Client: A lysine next to the target's last residue reaches toward acidic side chains on my minibinder. The target is the Gsl3083 protein from Gloeobacterales, possibly just one domain of it.

The target sequence is: MNQREFQKRLKALSDAQEGKFGYPFVSLRAIGEAFGLNTEQLTRYIEVEREAGRVVMNPIDEKTEENLPATLPALHLNDPDGTVHAYVSLALKP

The starting binder is: SIEERLAQLKAEMEADVRSLVAGGMKPKYAAIAAKNDVEYQHKLSNDKNPEIREIRDRLSPYVDELKAKYAAQ

Folding the sequences together gives this model.
Amino acid sequence: MNQREFQKRLKALSDAQEGKFGYPFVSLRAIGEAFGLNTEQLTRYIEVEREAGRVVMNPIDEKTEENLPATLPALHLNDPDGTVHAYVSLALKP
Amino acid sequence: SIEERLAQLKAEMEADVRSLVAGGMKPKYAAIAAKNDVEYQHKLSNDKNPEIREIRDRLSPYVDELKAKYAAQ
């Protein structure tokens, strides 16, 4: 799957859930499951989208990460300066 | 100067908040996301650097201002 196809599928996934519980973030786990992507593949796609400014992400703190169920692990992404943060969701910029 | 840089970052944050709220994001989350995104895009993640830490700390009260401004609309 190329990056343009990822963008289209992500938009469709986000639109499909937009009317369910308001506008919040799309789960990274849901993206990975729906697209059949492992952690490494998903990380690369998301980093491209974030660097391009097409998605925004709020990092979770260490306490929140420690309390995540094993079935919903956080994704660890590098910021451009090499700092690592943990994330569980993203939101598309309109 | 640091004041000019802060003014630029704040302007970008508010532009992001306007766009995200217009798209349906609650102002609370939009303001937090805007700060995280400008810090990411401008390579302001390393808070061990004193200049970066000062910028990040001075952006924090603006998050609260944006939450309040867009909640009133």
């Amino acid at each position: 799957m190329n990056q343009r196809e990822f963008q289209k599928r992500l938009k469709a996934l986000s639109d499909a859930q937009e009317g369910k519980f308001g506008y919040p973030f799309v789960s990274l786990r849901a993206i990975g499951e729906a697209f059949g992507l492992n952690t490494e593949q998903l990380t690369r796609y998301i980093e491209v989208e974030r660097e391009a400014g097409r998605v925004v992400m709020n990092p979770i703190d260490e306490k929140t990460e420690e309390n995540l169920p094993a079935t919903l692990p956080a994704l660890h992404l590098n910021d451009p300066d090499g700092t690592v943060h943990a994330y569980v969701s993203l939101a598309l910029k309109p | 100067s640091i004041e000019e840089r802060l003014a630029q970052l704040k302007a970008e944050m508010e532009a992001d908040v306007r766009s995200l709220v217009a798209g349906g994001m609650k102002p609370k989350y939009a303001a937090i996301a805007a700060k995280n995104d400008v810090e990411y895009q401008h390579k302001l993640s390393n808070d061990k650097n004193p200049e970066i830490r000062e910028i990040r700390d001075r952006l924090s009260p603006y998050v609260d201002e944006l939450k309040a401004k867009y909640a009133a609309q």

Consultant: That lysine is the target's Lys93. All structures and outcomes here are computed, so they are likely but unverified. Each trial places substitutions in the template, the best binder so far, and is compared with it.

Client: Binder Asn36 hydrogen-bonds to target Asn58 and rests on Pro59, while binder Asn46 bonds through its backbone to target Asp81. What's Asn36Leu/Asn46Val likely to do to binding?

Consultant: Likely diminish it greatly. No reliable pose emerges. Leucine cannot make Asn36's side-chain hydrogen bond, and valine may distort the loop, but either could be responsible.

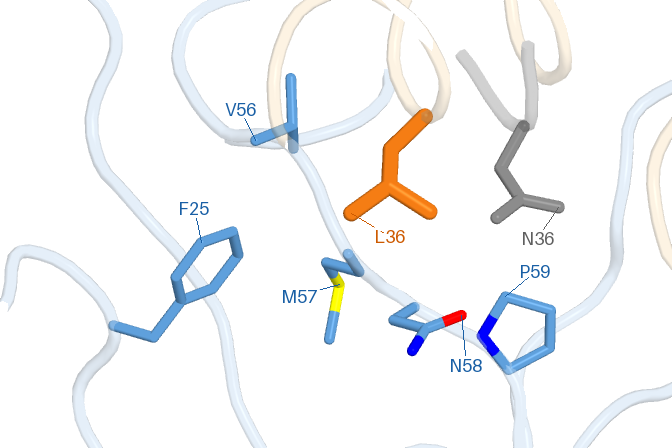
Asn36Leu near target Asn58 and Pro59, with the old side chain gray, the new one orange and target residues blue. Throughout, dashed lines are the polar contacts of just the one model drawn; a bond that most other predictions lack is treated as absent in the text.

Client: Binder Tyr40 lies against target Arg50, Asp79 and Pro80. Binder Ser45 hydrogen-bonds to target Asp79 and Asp81 and touches Thr83. Does the Tyr40Asp/Ser45Lys variant hold on more tightly?

Consultant: Seemingly not; its predicted grip loosens sharply, and its placement becomes uncertain. Aspartate removes a broad ring and brings negative charge near target Asp79, while lysine may not fit the serine's space.

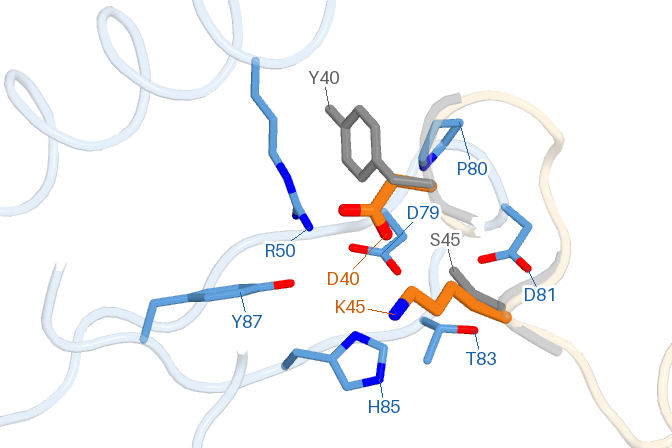
Tyr40Asp/Ser45Lys laid onto the template's pose, near target Arg50, Asp79, Pro80 and Asp81.

Client: Val17, in the binder's first helix, has no steady target contact. Does Val17Ala leave binding intact?

Consultant: Yes, and it is predicted to improve it greatly, so this becomes the template. Alanine makes no steady contact either, leaving the gain unexplained by the interface. Perhaps it suits the helix better than branched valine.

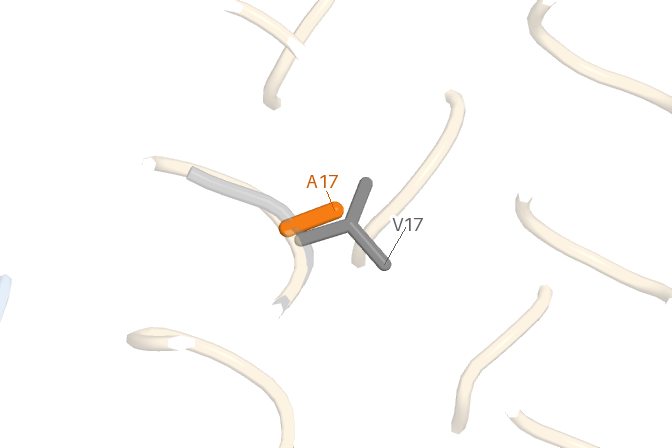
Val17Ala, with no target residue close enough to draw.

Client: Binder Asp16 forms a salt bridge with target Lys93, binder Ile32 grazes target Asn58, and binder Ser45 bonds to target Asp79 and Asp81. What's Asp16Glu/Ile32Tyr/Ser45Tyr likely to do?

Consultant: Likely diminish binding. On the target, Glu16 keeps the bridge, Tyr32 meets Asn58, and Tyr45 lies on Pro80 and Asp81. The serine's hydrogen bonds vanish, along with some packing elsewhere, which may outweigh the added surface.

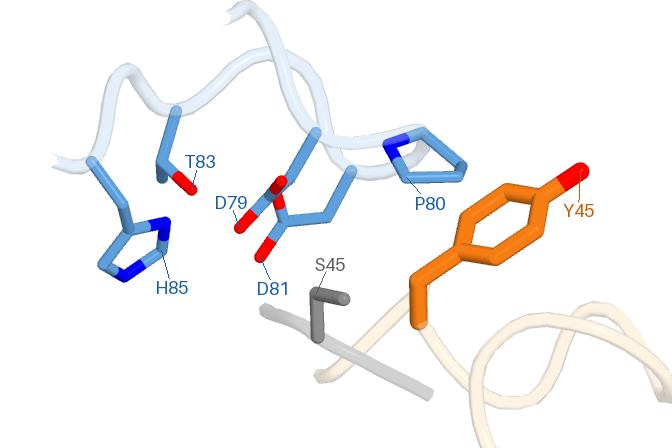
Ser45Tyr near target Asp79, Pro80 and Asp81.

Client: Binder Lys43 leans on target Pro80, and Pro61, in the binder's third helix, has no lasting contact. Does Lys43Arg/Pro61Ala grip more tightly?

Consultant: Seemingly yes, by prediction, and both carry forward. Arg43 adds a hydrogen bond to target Pro80's backbone, while Ala61, still off the interface, may steady its helix. Binder Lys26 gains a backbone bond to target Gly22, binder Tyr29 moves from target Phe25 to Tyr23, and Asp16's bridge lapses. Neither substitution can take sole credit.

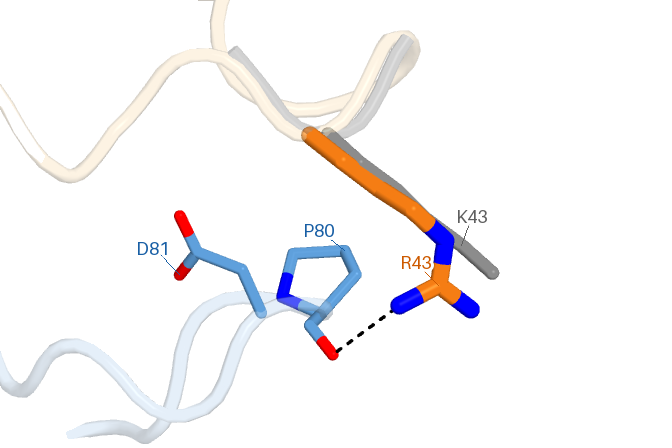
Lys43Arg beside target Pro80 and Asp81.

Client: Binder Leu20 touches target Val56 and Lys93, binder Arg43 bonds to target Pro80, and binder Leu44 brushes target Asp81. Does Leu20Phe/Arg43Phe/Leu44Met leave binding intact?

Consultant: No, it is expected to impair binding badly. Phe20 trades target Val56 for Pro94, Phe43 packs without the hydrogen bond, and Met44 stays marginal. The binder also loses its bond to target Gly22 and its contact with Phe25, suggesting a shifted fit.

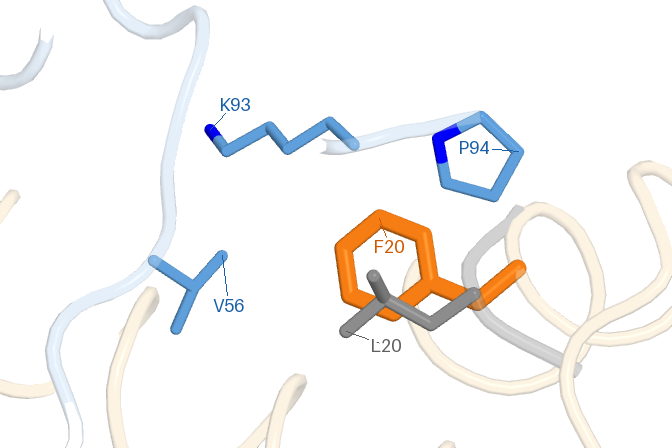
Leu20Phe among target Val56, Lys93 and Pro94.

Client: What's Leu20Phe alone likely to do at that spot by target Val56 and Lys93?

Consultant: Likely diminish binding greatly. The ring again leaves target Val56 for Pro94. Despite a new bond from binder Ser45 to target His85, binder Met25 loses target Phe25, and binder Gln41 loses target Arg50. Phenylalanine seems too bulky here.

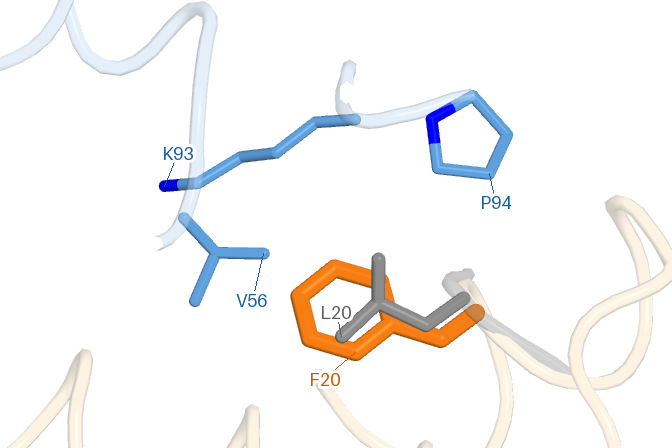
Leu20Phe alone, near target Val56, Lys93 and Pro94.

Client: Binder Lys26 bonds to target Gly22, binder Ala33 sits on target Val56, and binder Gln41 bonds to target Arg50's backbone. Does Lys26Asn/Ala33Ser/Gln41Arg hold on more tightly?

Consultant: Seemingly not; its modelled grip stays similar, and the template stands. Asn26 keeps the bond, which needs only backbone atoms. Ser33 adds one to target Asn58, but Arg41 loses glutamine's and puts positive charge near target Lys93. These effects may cancel.

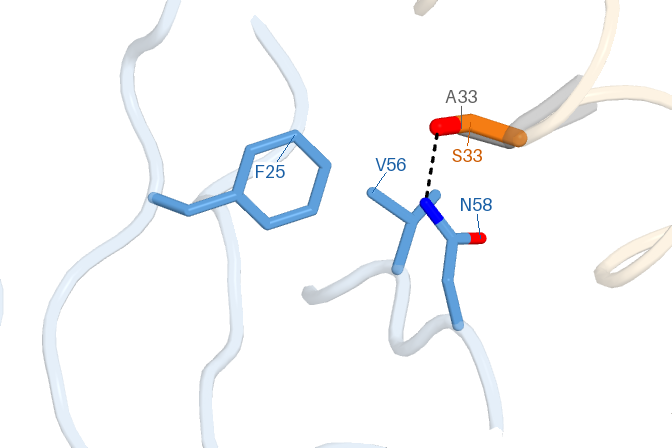
Ala33Ser near target Phe25, Val56 and Asn58.

Client: Leu44, in a binder loop, only skims target Asp81. Does Leu44Gln leave binding intact?

Consultant: No, the prediction is a severe impairment. Gln44 has no steady contact, and binder Ser45 slips off target Thr83. Such small contact changes hardly explain it, though leucine may help hold the loop in shape.

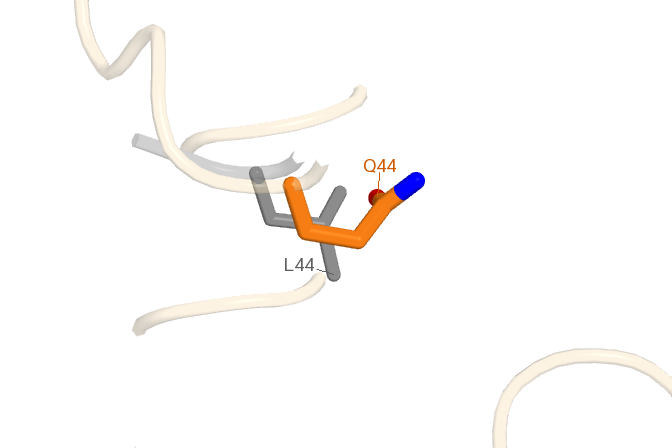
Leu44Gln, with no target residue within drawing range.

Client: Binder Ser19 grazes target Pro94, binder Met25 covers target Pro24 and Phe25, and binder Tyr29 touches target Tyr23. What's Ser19Asp/Met25Phe/Tyr29Phe likely to do?

Consultant: Likely weaken binding a great deal. Asp19 and Phe29 keep the old contacts. The new ring at 25 reaches target Pro24, Val56, Ala91 and Pro94 but leaves target Phe25, and binder Leu20 loses target Lys93. Crowding is plausible, though unproven.

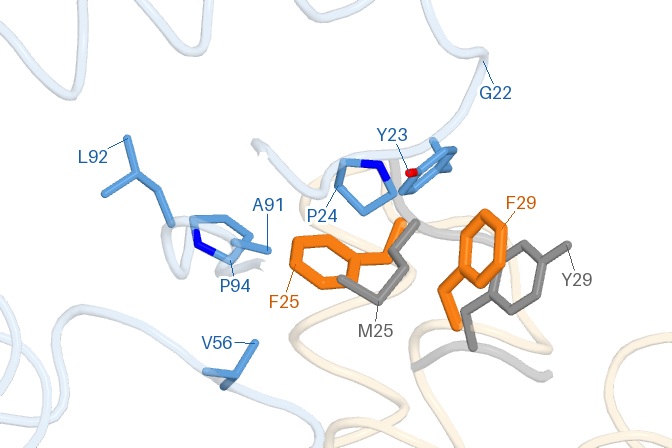
Met25Phe/Tyr29Phe near target Tyr23, Pro24, Val56, Ala91 and Pro94.

Client: Binder Ile32 lightly meets target Asn58, and binder Arg43 bonds to target Pro80. Does Ile32Met/Arg43Met grip more tightly?

Consultant: Seemingly not; its computed grip loosens sharply. Met32 stays peripheral, Met43 rests on target Pro80 and Asp81 without a hydrogen bond, and binder Leu20 loses target Lys93. Removing positive charge beside the target's acidic loop may contribute.

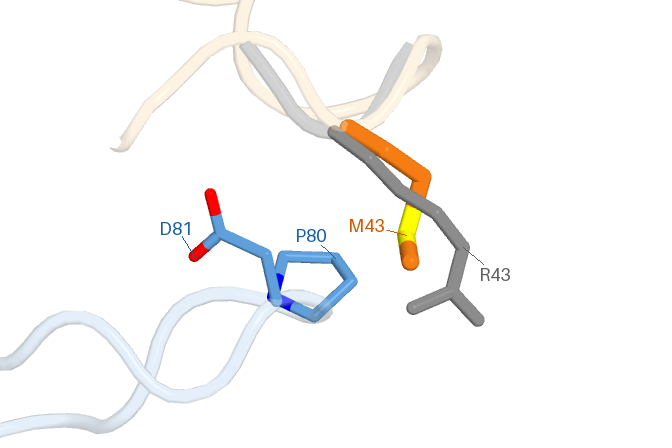
Arg43Met beside target Pro80 and Asp81.

Client: Gly24, in a binder loop, makes glancing contact with target Gly22. Does Gly24Arg leave binding intact?

Consultant: No, it is predicted to impair binding severely, with no dependable pose. Glycine allows backbone angles that other residues resist, and this turn may need them.

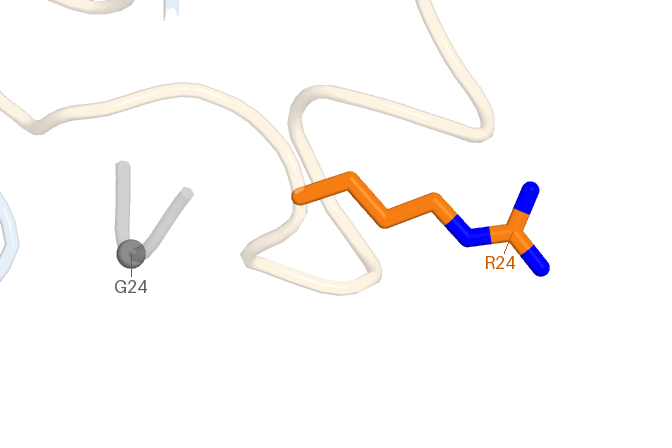
Gly24Arg laid onto the template's pose, with no target residue near enough to draw.

Client: Binder Glu14 has no steady contact, binder Lys26 bonds to target Gly22, and binder Arg43 to target Pro80. What's Glu14Asp/Lys26Met/Arg43Lys likely to do?

Consultant: Likely enhance binding, and this becomes the template. Asp14 stays off the interface, Met26 keeps the backbone bond and packing, and binder Asp16 regains its bridge to target Lys93. Lys43 touches target Pro80 without arginine's hydrogen bond, so that bond appears dispensable. Which substitution helps is unresolved.

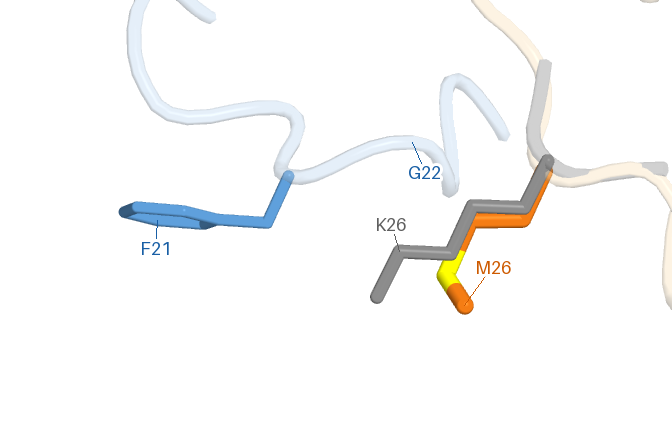
Lys26Met beside target Phe21 and Gly22.

Client: Binder Asn36 engages target Asn58 and Pro59, binder Tyr40 spans target Arg50, Asp79 and Pro80, and binder Leu44 brushes target Asp81. Does Asn36Tyr/Tyr40Ser/Leu44His hold on more tightly?

Consultant: Seemingly not; its predicted grip is far looser, and it cannot be placed reliably. Tyrosine may crowd position 36, serine cannot cover the old ring's surface, and histidine could unsettle the loop.

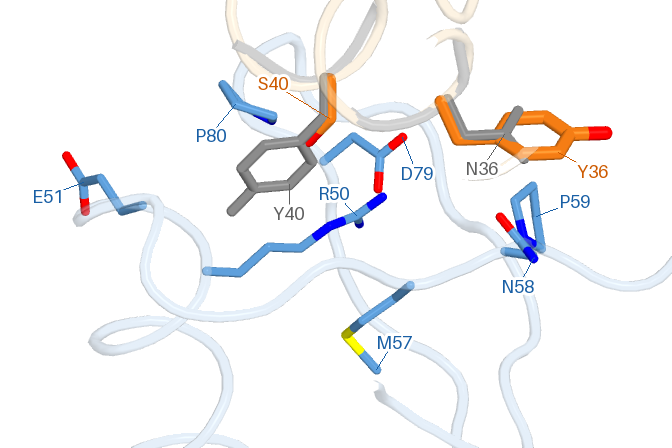
Tyr40Ser/Asn36Tyr laid onto the template's pose, near target Arg50, Asn58, Pro59, Asp79 and Pro80.

Client: Binder Leu20 now rests against target Lys93. Does Leu20Gln leave binding intact?

Consultant: No, a large loss is expected, and the pose becomes uncertain. Leucine probably suits the lysine's nonpolar stem. Together with the phenylalanine result, this suggests that both size and hydrophobicity matter.

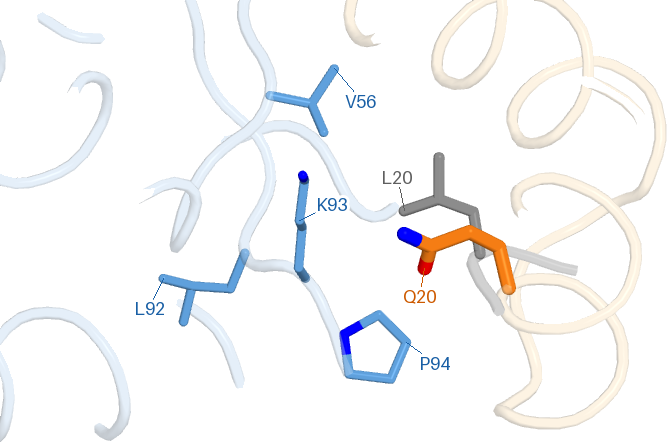
Leu20Gln near target Val56, Lys93 and Pro94.

Client: Binder Ser19 just reaches target Pro94. What's Ser19Lys likely to do to binding?

Consultant: Likely nothing, so the template stays. Lysine is equally peripheral, presumably with room in the solvent. Binder Tyr40 picks up target Glu51 without evident benefit.

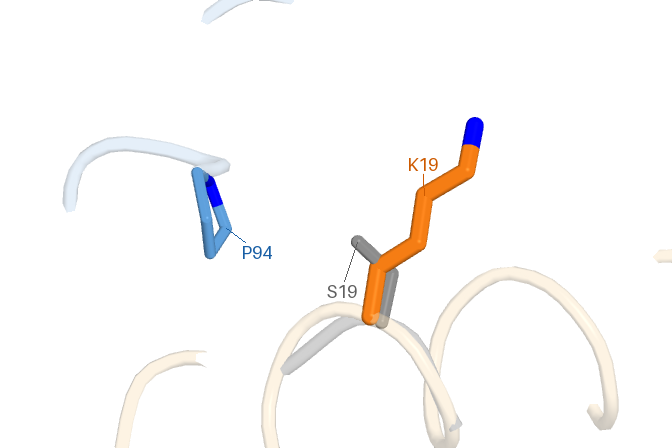
Ser19Lys beside target Pro94.

Client: Binder Met25 lies on target Pro24 and Phe25, while binder Ala71 and Ala72 are off the interface. Does Met25Val/Ala71Leu/Ala72Asn grip more tightly?

Consultant: Seemingly not; its modelled grip loosens drastically, with no trustworthy pose. Valine may be too short to reach those rings, although the third-helix substitutions could also matter.

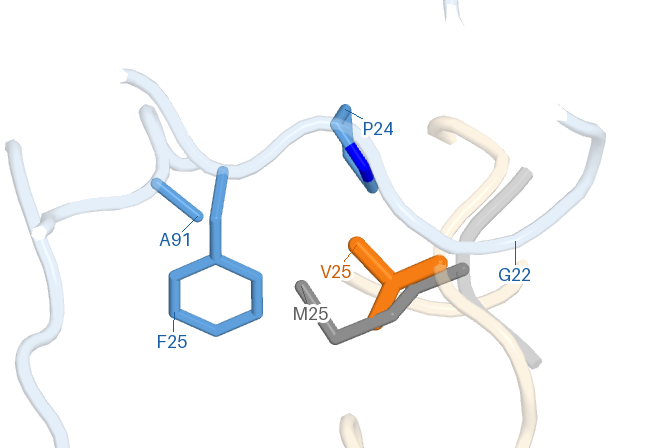
Met25Val near target Gly22, Pro24, Phe25 and Ala91.

Client: Binder Ser45 hydrogen-bonds to target Asp79, touches Thr83 and bonds through its backbone to Asp81. Does Ser45Ala leave binding intact?

Consultant: No, it is predicted to impair binding heavily, leaving no convincing pose. Only a hydroxyl is removed, so its bond to target Asp79 probably anchors this loop.

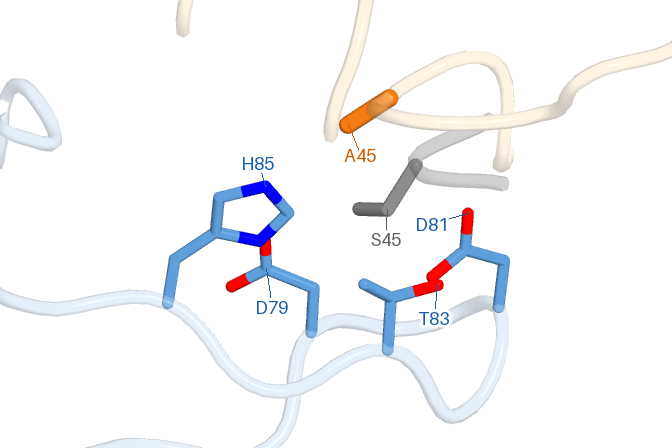
Ser45Ala near target Asp79, Asp81, Thr83 and His85.

Client: Which design comes out best?

Consultant: The one carrying Glu14Asp/Val17Ala/Lys26Met/Pro61Ala, with position 43 back to lysine. It is predicted to bind far better than the start, with a confidently modelled interface.

Its sequence is: SIEERLAQLKAEMDADARSLVAGGMMPKYAAIAAKNDVEYQHKLSNDKNPEIREIRDRLSAYVDELKAKYAAQ

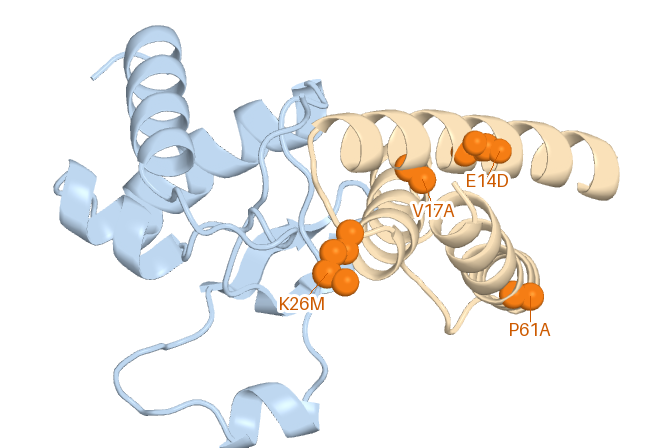
The final complex, with the target pale blue, the binder pale orange and side chains that differ from the start as orange spheres.

Client: What does this target want from a binder?

Consultant: The predictions favor a small hydroxyl at binder position 45 for target Asp79, and a medium hydrophobic side chain at 20 against target Lys93, which also pairs with binder Asp16 and Asp37. They favor keeping Gly24 and Leu44 and using alanine at 17, all probably for the binder's own shape.

Evidence from combined substitutions is less certain. It supports binder Tyr40 across target Arg50, Asp79 and Pro80, binder Asn36 at target Asn58, flexible Met25 on target Pro24 and Phe25, and a positive residue at 43 by the acidic loop. Binder position 26 meets target Gly22 through its backbone and accepts varied side chains.

Avoid a ring or a polar amide at 20, losing the serine at 45, and replacing Gly24 or Leu44 simply because they hardly touch the target.